# Minibinder design against a bacterial DUF4313 domain-containing protein

This site on a bacterial DUF4313 domain-containing protein poses a mixed chemical problem. A strand offers backbone hydrogen bonds, while the neighbouring helices and loops intersperse hydrophobic side chains with polar ones. A binder has to cover the nonpolar surface without burying polar groups unpaired.

Target sequence: MIPTWIIHFIPCGQVSYHTHGLNAYGSLELELNLPLEPNQGSVFINLIANEIAEKGKRYRSGDREDDVFNLPVYLYETTPIQPSGSNDRVLRILFCDPAGRYPWEPECEGMYSRQLNVLEKKEMATLLHTRKNGDFHSGPN

Starting binder, 93 residues: NDQEIEFIEAYIYRDEDGNEYLVFELRGKFGDEEFRIEIFIPVSEFEPLSDDDDGNFDIDLDEFFEIFDKMLERMFEKYDIDFDDIFELFLKR

Predicted structure:
């Protein structure tokens, strides 16, 4: 079946993939910025898009998805790399490096580290630290 | 090997700043999952030879793959990455 959204691939500048049409499901558009070829990039981003569209999942910034990829991925709300129309926010899918280190961690390597800029690394690390240390305060927010 | 790509069309898109892109619209299939993708390649990255005074150009499948392969080659040179390693890391067989 053909999804109701389309994927935009921009291979120049900072490589990016993003969806157009997930707002119909009440979700921010997704973004992925690993240098995947278009077939693979489409598969990767659609694995999360299908959780939203077909299973009704809703992701918030800092959420971890354990069941879609072989390794956990994280969703991070931020400004799109390539601004497009009126969309000021995306959910970026964050992947670890081959050693299991995520882009907000200091030892994350190469292109995996470049999934986040310096400010975004600090924001994501703070968000996850707050969630970890909120044991006595395990409510939303 | 269950990857199939159908070329739908190619066209020139000009944004509000006057930048021109060669846009490829594709429909693909990986296993049972179908996808639609538009690939935006700045025309400034290429110097298309033809003088297209007669209107829209027509890109056949061989021309598409030549441009597509060049785009991928430039991307891979920039990142210096074994592309299959990423796929295998996150998607098991």
């Amino acid at each position: 079946m053909i999804p109701t959204w389309i994927i935009h691939f921009i291979p120049c500048g900072q490589v990016s993939y993003h969806t157009h049409g997930l707002n119909a499901y009440g979700s921010l558009e997704l973004e992925l910025n690993l240098p995947l070829e278009p077939n693979q990039g489409s598969v990767f981003i659609n694995l999360i898009a299908n959780e939203i569209a077909e299973k009704g999942k809703r992701y918030r910034s800092g959420d971890r998805e354990d069941d879609v990829f072989n390794l956990p991925v994280y969703l991070y709300e931020t400004t799109p790399i390539q601004p497009s129309g009126s969309n000021d926010r995306v959910l970026r899918i964050l992947f670890c490096d081959p050693a299991g280190r995520y882009p907000w961690e200091p030892e994350c390597e190469g292109m995996y580290s470049r999934q986040l800029n310096v400010l975004e690394k600090k924001e994501m690390a703070t968000l996850l630290h707050t969630r970890k240390n909120g044991d006595f305060h395990s409510g939303p927010n | 090997n269950d990857q199939e790509i159908e070329f739908i069309e190619a066209y020139i898109y000009r944004d509000e700043d006057g930048n021109e892109y060669l846009v490829f619209e594709l429909r693909g299939k990986f296993g049972d999952e179908e996808f639609r993708i538009e690939i935006f390649i700045p025309v400034s990255e290429f110097e298309p030879l033809s003088d297209d005074d007669d209107g829209n150009f027509d890109i056949d499948l061989d021309e598409f793959f030549e441009i597509f392969d060049k785009m991928l080659e430039r991307m891979f040179e920039k990142y210096d990455i074994d592309f299959d390693d990423i796929f295998e890391l996150f998607l098991k067989r």

Nothing here is measured; every structure and effect is a prediction. Each design is compared with its parent, the best sequence up to that point.

1. Bottom line on R36F with I37V: predicted binding is unaffected. Binder F36 keeps the backbone hydrogen bond to target I7 but gives up arginine's packing on target I2 and I6. The smaller V37 still touches target I7, though no longer F9 or P38. These side-chain contacts appear dispensable, and the parent stays.

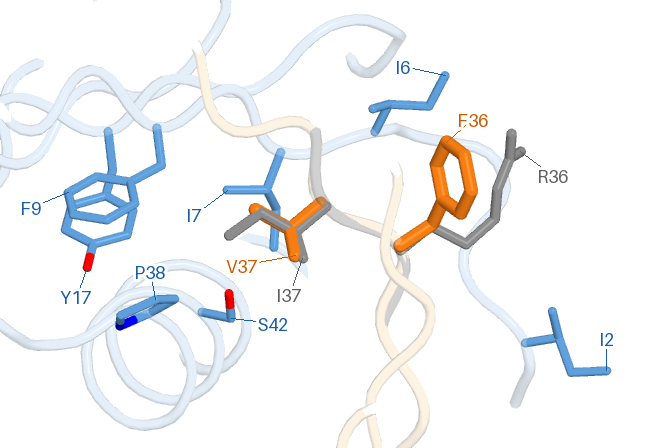
R36F and I37V near target I6, I7, F9 and P38, with old side chains gray, new ones orange and target residues blue. Throughout, dashed lines are the polar contacts of just the one model drawn; the description keeps to bonds found in a majority of the models.

2. Engineered into the parent, I37N and K92S loosen predicted binding. Binder N37 trades packing on target I7, F9 and P38 for a hydrogen bond to S42, while the binder's residue 92 loses its backbone hydrogen bond to target N70. An amide may suit that nonpolar patch poorly, but either mutation could be responsible. Neither is kept.

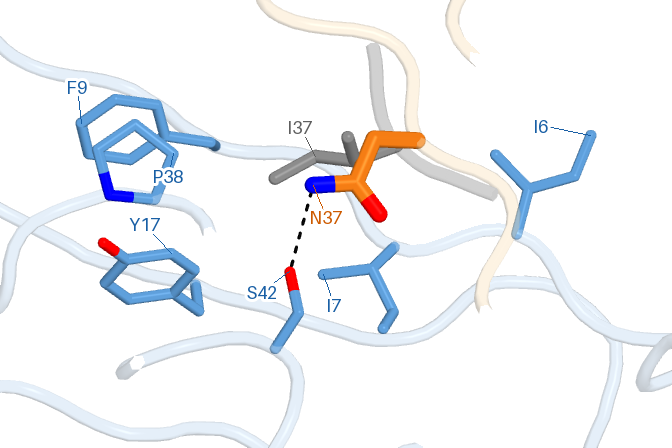
I37N near target I7, F9, P38 and S42.

3. The sequence containing F40N and F83Y is predicted to bind far more loosely and is dropped. In the parent, binder F40 lies against target H8 and pairs its backbone with F9, while binder F83 rests on target L36 and E37. Both mutations add polarity, but the complex cannot be modelled reliably, so the cause stays open.

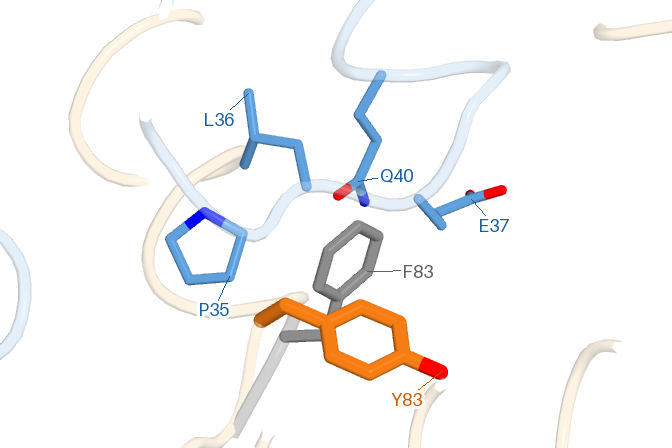
F83Y near target P35, L36, E37 and Q40.

4. Probably, I81V leaves the binder holding the target more tightly, as modelled. This binder loop residue keeps its contact with target M111 and adds P35. Nearby, binder Y79 gains a hydrogen bond to the backbone of target V15, suggesting that the shorter side chain lets the region settle closer. This design becomes the parent.

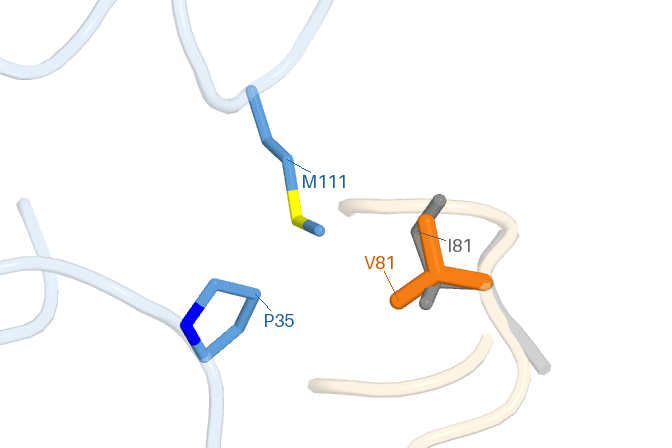
I81V beside target P35 and M111.

5. Should the binder carry F68Y and L91I, its predicted affinity will rise. Y68, in the binder's first helix, sits on target P38 as phenylalanine did. Binder I91 keeps target F44 and F69 but releases L47. In the binder's second helix, I86 gains target P35 and F87 gains target V43, so better seating of that helix may explain the result. Both mutations go forward, with the credit undivided.

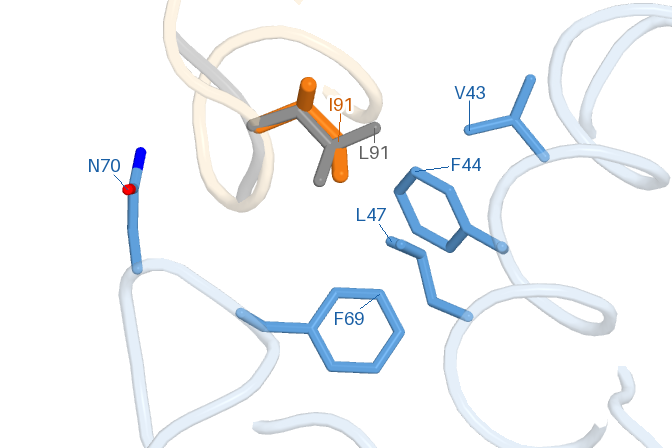
L91I near target F44, L47 and F69.

6. Bottom line on E45L: no change in computed binding. Glutamate and leucine both touch target C12 from this binder loop, which suggests that the contact does not depend on charge. The parent stands.

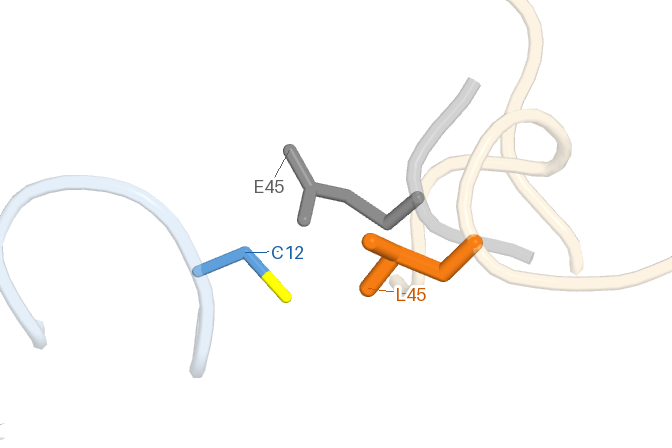
E45L beside target C12.

7. Introduced into the parent, E38K and M71D greatly weaken predicted binding. Binder K38 retains the backbone pairing with target I7 and F9 but loses the hydrogen bond to H8. Binder D71 abandons methionine's packing on target F9, P11 and P38, only grazing P11 and C12. A carboxylate facing this hydrophobic surface is plausibly costly, although the charge reversal at 38 may contribute. Both are discarded.

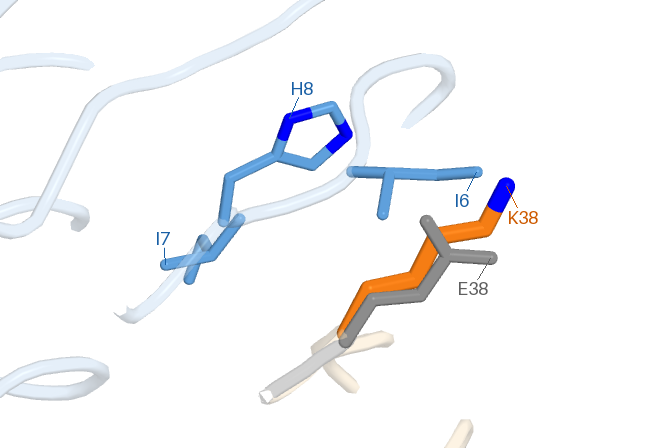
E38K near target I6, I7 and H8.

8. The sequence containing D54S and E88N binds with unchanged tightness in the prediction. Binder position 54 makes no lasting target contact with either residue, and position 88 only brushes target N70. Removing these peripheral charges seems to matter little, and the parent remains.

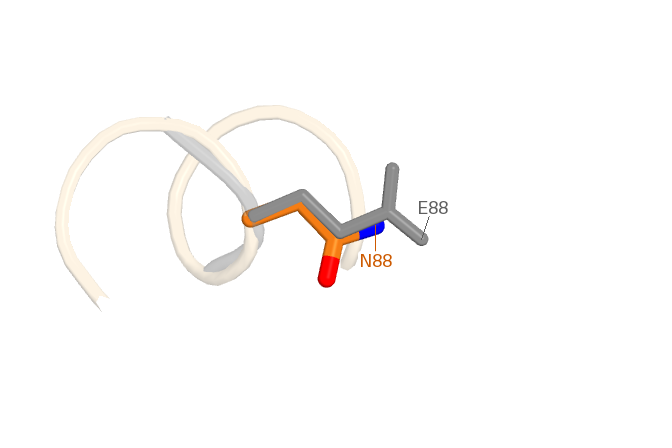
E88N, with no target residue close enough to be drawn.

9. Together, I5H and E38Q are expected to leave the binder holding less tightly. Binder H5 keeps isoleucine's contact with target N39 and adds a hydrogen bond to it. Binder Q38 preserves both the strand pairing and the hydrogen bond to target H8. The contacts do not account for the decline, and neither mutation is kept.

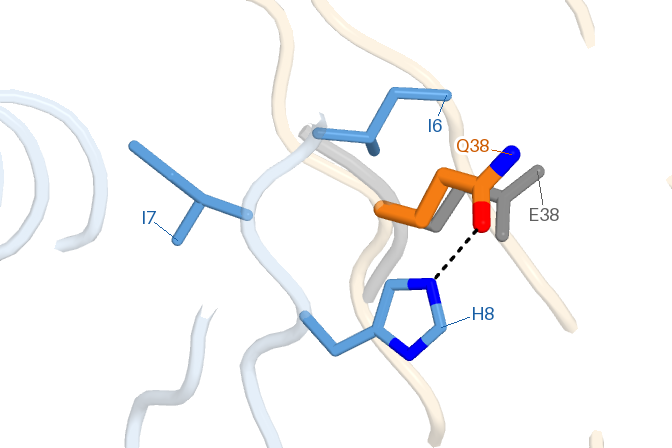
E38Q near target I6, I7 and H8.

10. Should the binder carry Y79N, its predicted affinity will hold steady. Binder Y79 packs against target V15, P35 and M111 and hydrogen-bonds to the V15 backbone, whereas N79 retains only P35. New contacts elsewhere, including a hydrogen bond from binder E33 to target N50, may compensate. The parent keeps tyrosine.

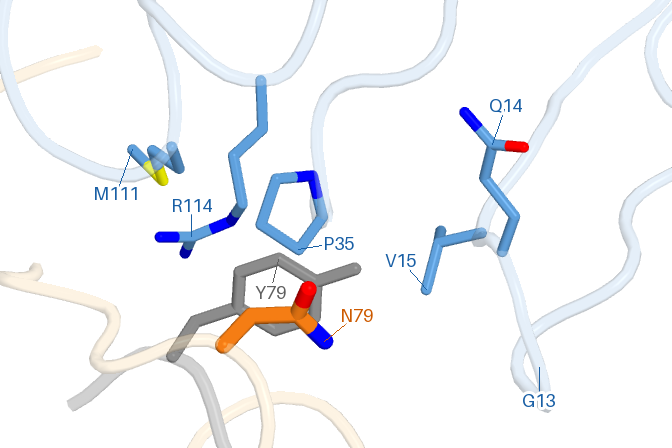
Y79N near target V15, P35 and M111.

11. Bottom line on M75V with F87Q: poorer predicted binding. Binder M75 spans target F9, P11, V15 and P35, but valine reaches only P11. Binder Q87 replaces aromatic packing on target Q40, V43 and F44 with a hydrogen bond to Q40. Both shed hydrophobic coverage, a likely cause that cannot be pinned on either alone. The pair is dropped.

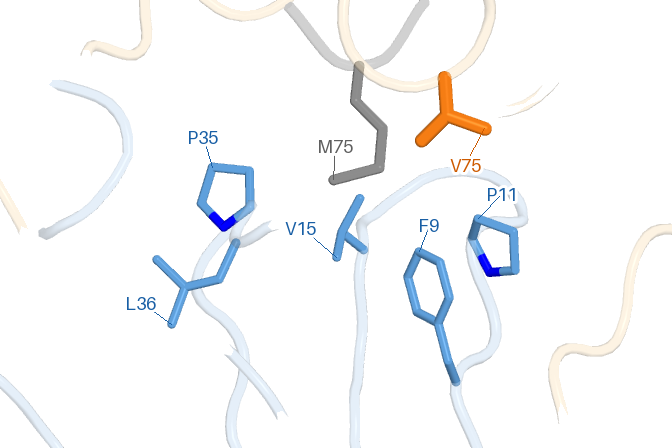
M75V near target F9, P11, V15 and P35.

12. Engineered into the parent, the F35L mutation loosens modelled binding. On the binder's third strand, F35 lies against target N39 and S42; leucine touches P3 and N46 instead. Binder R27, E34 and R36 also lose contact with target I2. The broad, flat ring seems to fit this helix face better than a branched chain, and phenylalanine stays.

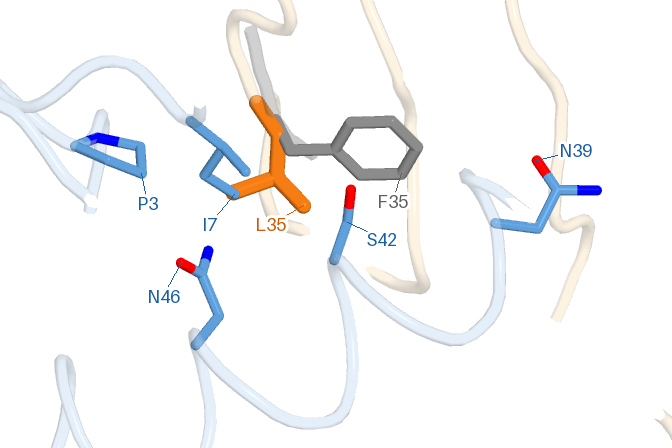
F35L near target P3, N39, S42 and N46.

13. The sequence containing I37L and E38Q is predicted to bind about as tightly as the parent, which stays. Binder L37 keeps target I7 and P38 while losing F9, and Q38 again maintains the backbone pairing and the bond to target H8. Position 37 appears to accept various aliphatic shapes. The tolerance of E38Q here points toward I5H as the liability in design 9, without proving it.

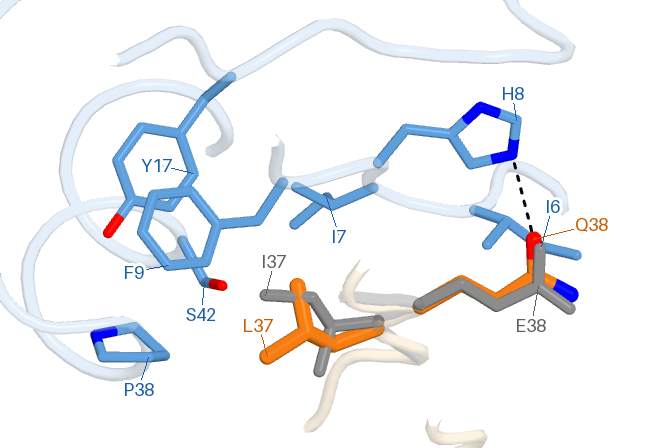
I37L and E38Q near target I7, H8, F9 and P38.

14. By prediction, F35D and L72F leave the binder holding the target far less tightly. Binder D35 hydrogen-bonds to target N46 but forfeits the ring's packing on N39 and S42. Binder F72 keeps leucine's contact with target E37 and adds P38. Design 12 makes the missing ring a likely contributor, though the bulkier F72 may also hurt. Neither goes forward.

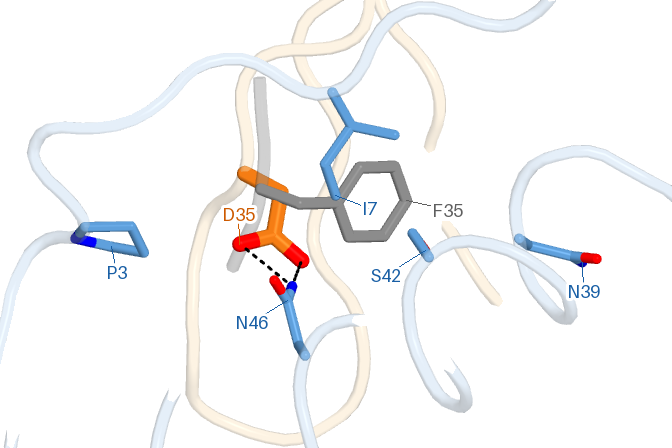
F35D near target N39, S42 and N46.

15. Should the binder carry Y79F, its predicted affinity will fall. Binder F79 still packs on target V15 and P35, but loses M111 and the hydrogen bond to the V15 backbone. Asparagine lacks those too and is tolerated, so the missing bond is not a sufficient explanation. Perhaps a ring fits here only when its hydroxyl anchors it. Tyrosine is retained.

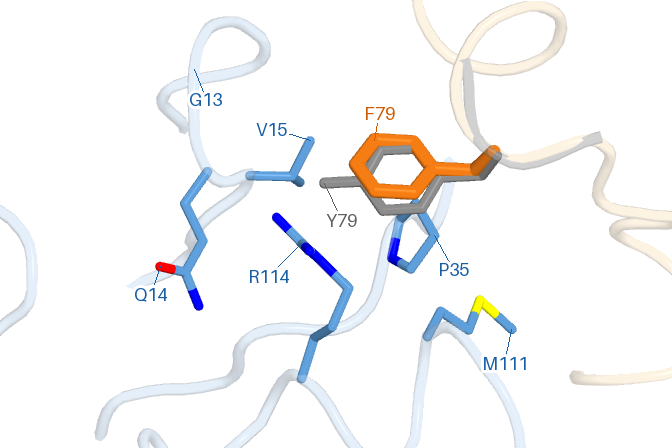
Y79F near target V15, P35 and M111.

16. Bottom line on E33L with L89R: predicted binding is about the same. Binder E33 hardly reaches target N50, whereas L33 packs on target V43, N46 and L47. Binder R89 keeps target P98, gives up L71, and hydrogen-bonds to Y112 and the backbones of C96 and D97. Desolvating arginine and losing the bond from binder Y79 to target V15 may offset these gains. The parent stands.

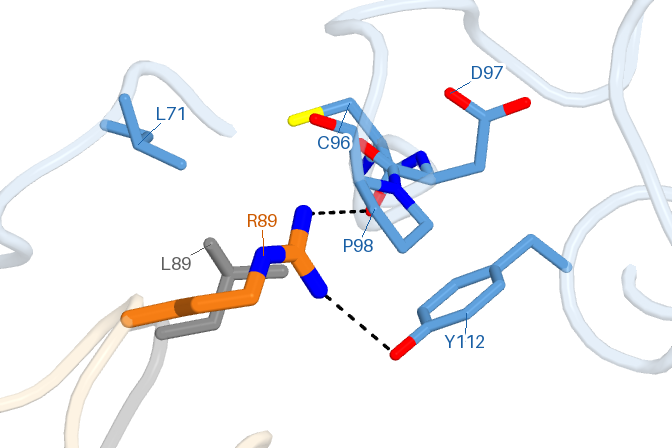
L89R near target L71, C96, D97, P98 and Y112.

17. Built into the parent, G28I and I86V tighten predicted binding. On the binder's second strand, G28 makes no persistent target contact, while isoleucine reaches target P38. Binder V86 keeps target L36 and M111 but releases P35, and binder F35 shifts from target N39 toward V43 and N46. Filling space beside target P38 is a plausible benefit, though neither mutation is tested alone. Both are kept.

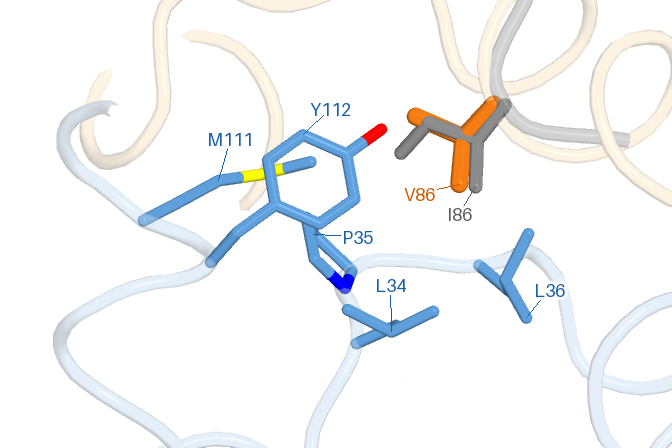
I86V near target P35, L36 and M111.

Design 17 is the best overall. It carries G28I, F68Y, I81V, I86V and L91I, has a confidently modelled interface, and is predicted to bind far better than the starting binder.

Final sequence: NDQEIEFIEAYIYRDEDGNEYLVFELRIKFGDEEFRIEIFIPVSEFEPLSDDDDGNFDIDLDEFFEIYDKMLERMFEKYDVDFDDVFELFIKR

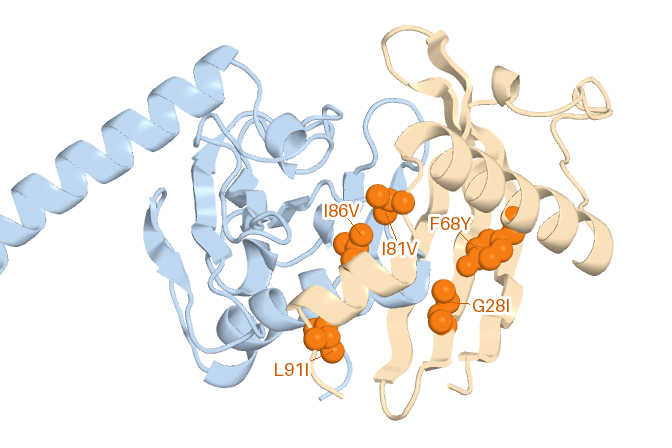
The final complex, with the target pale blue, the binder pale orange and side chains that differ from the start as orange spheres.

The predictions favor a paired strand supported by broad hydrophobic packing. Binder positions 36, 38 and 40 supply backbone hydrogen bonds to target I7 and F9. Position 37 accepts isoleucine, valine or leucine, and position 38 takes glutamate or, in one pairing, glutamine to bond with target H8. Phenylalanine is favored at binder position 35, against the target helix. The best models keep binder M71 and M75 over target F9 and P11, and binder F83, F87 and F90 along the surface running from target P35 through F44 to F95, although F90 is never varied.

The modelled gains come from modest nonpolar refitting: valine at binder position 81, Y68 together with I91, and I28 together with V86. Tyrosine or asparagine serves at binder position 79, while positions 45, 54 and 88 appear permissive. The predictions argue against F35L and Y79F and, on the weaker evidence of paired mutations, against shortening binder M75 or placing polar or charged side chains at 35, 37, 40, 71 and 87. At this site, a new hydrogen bond seldom appears to repay lost hydrophobic packing.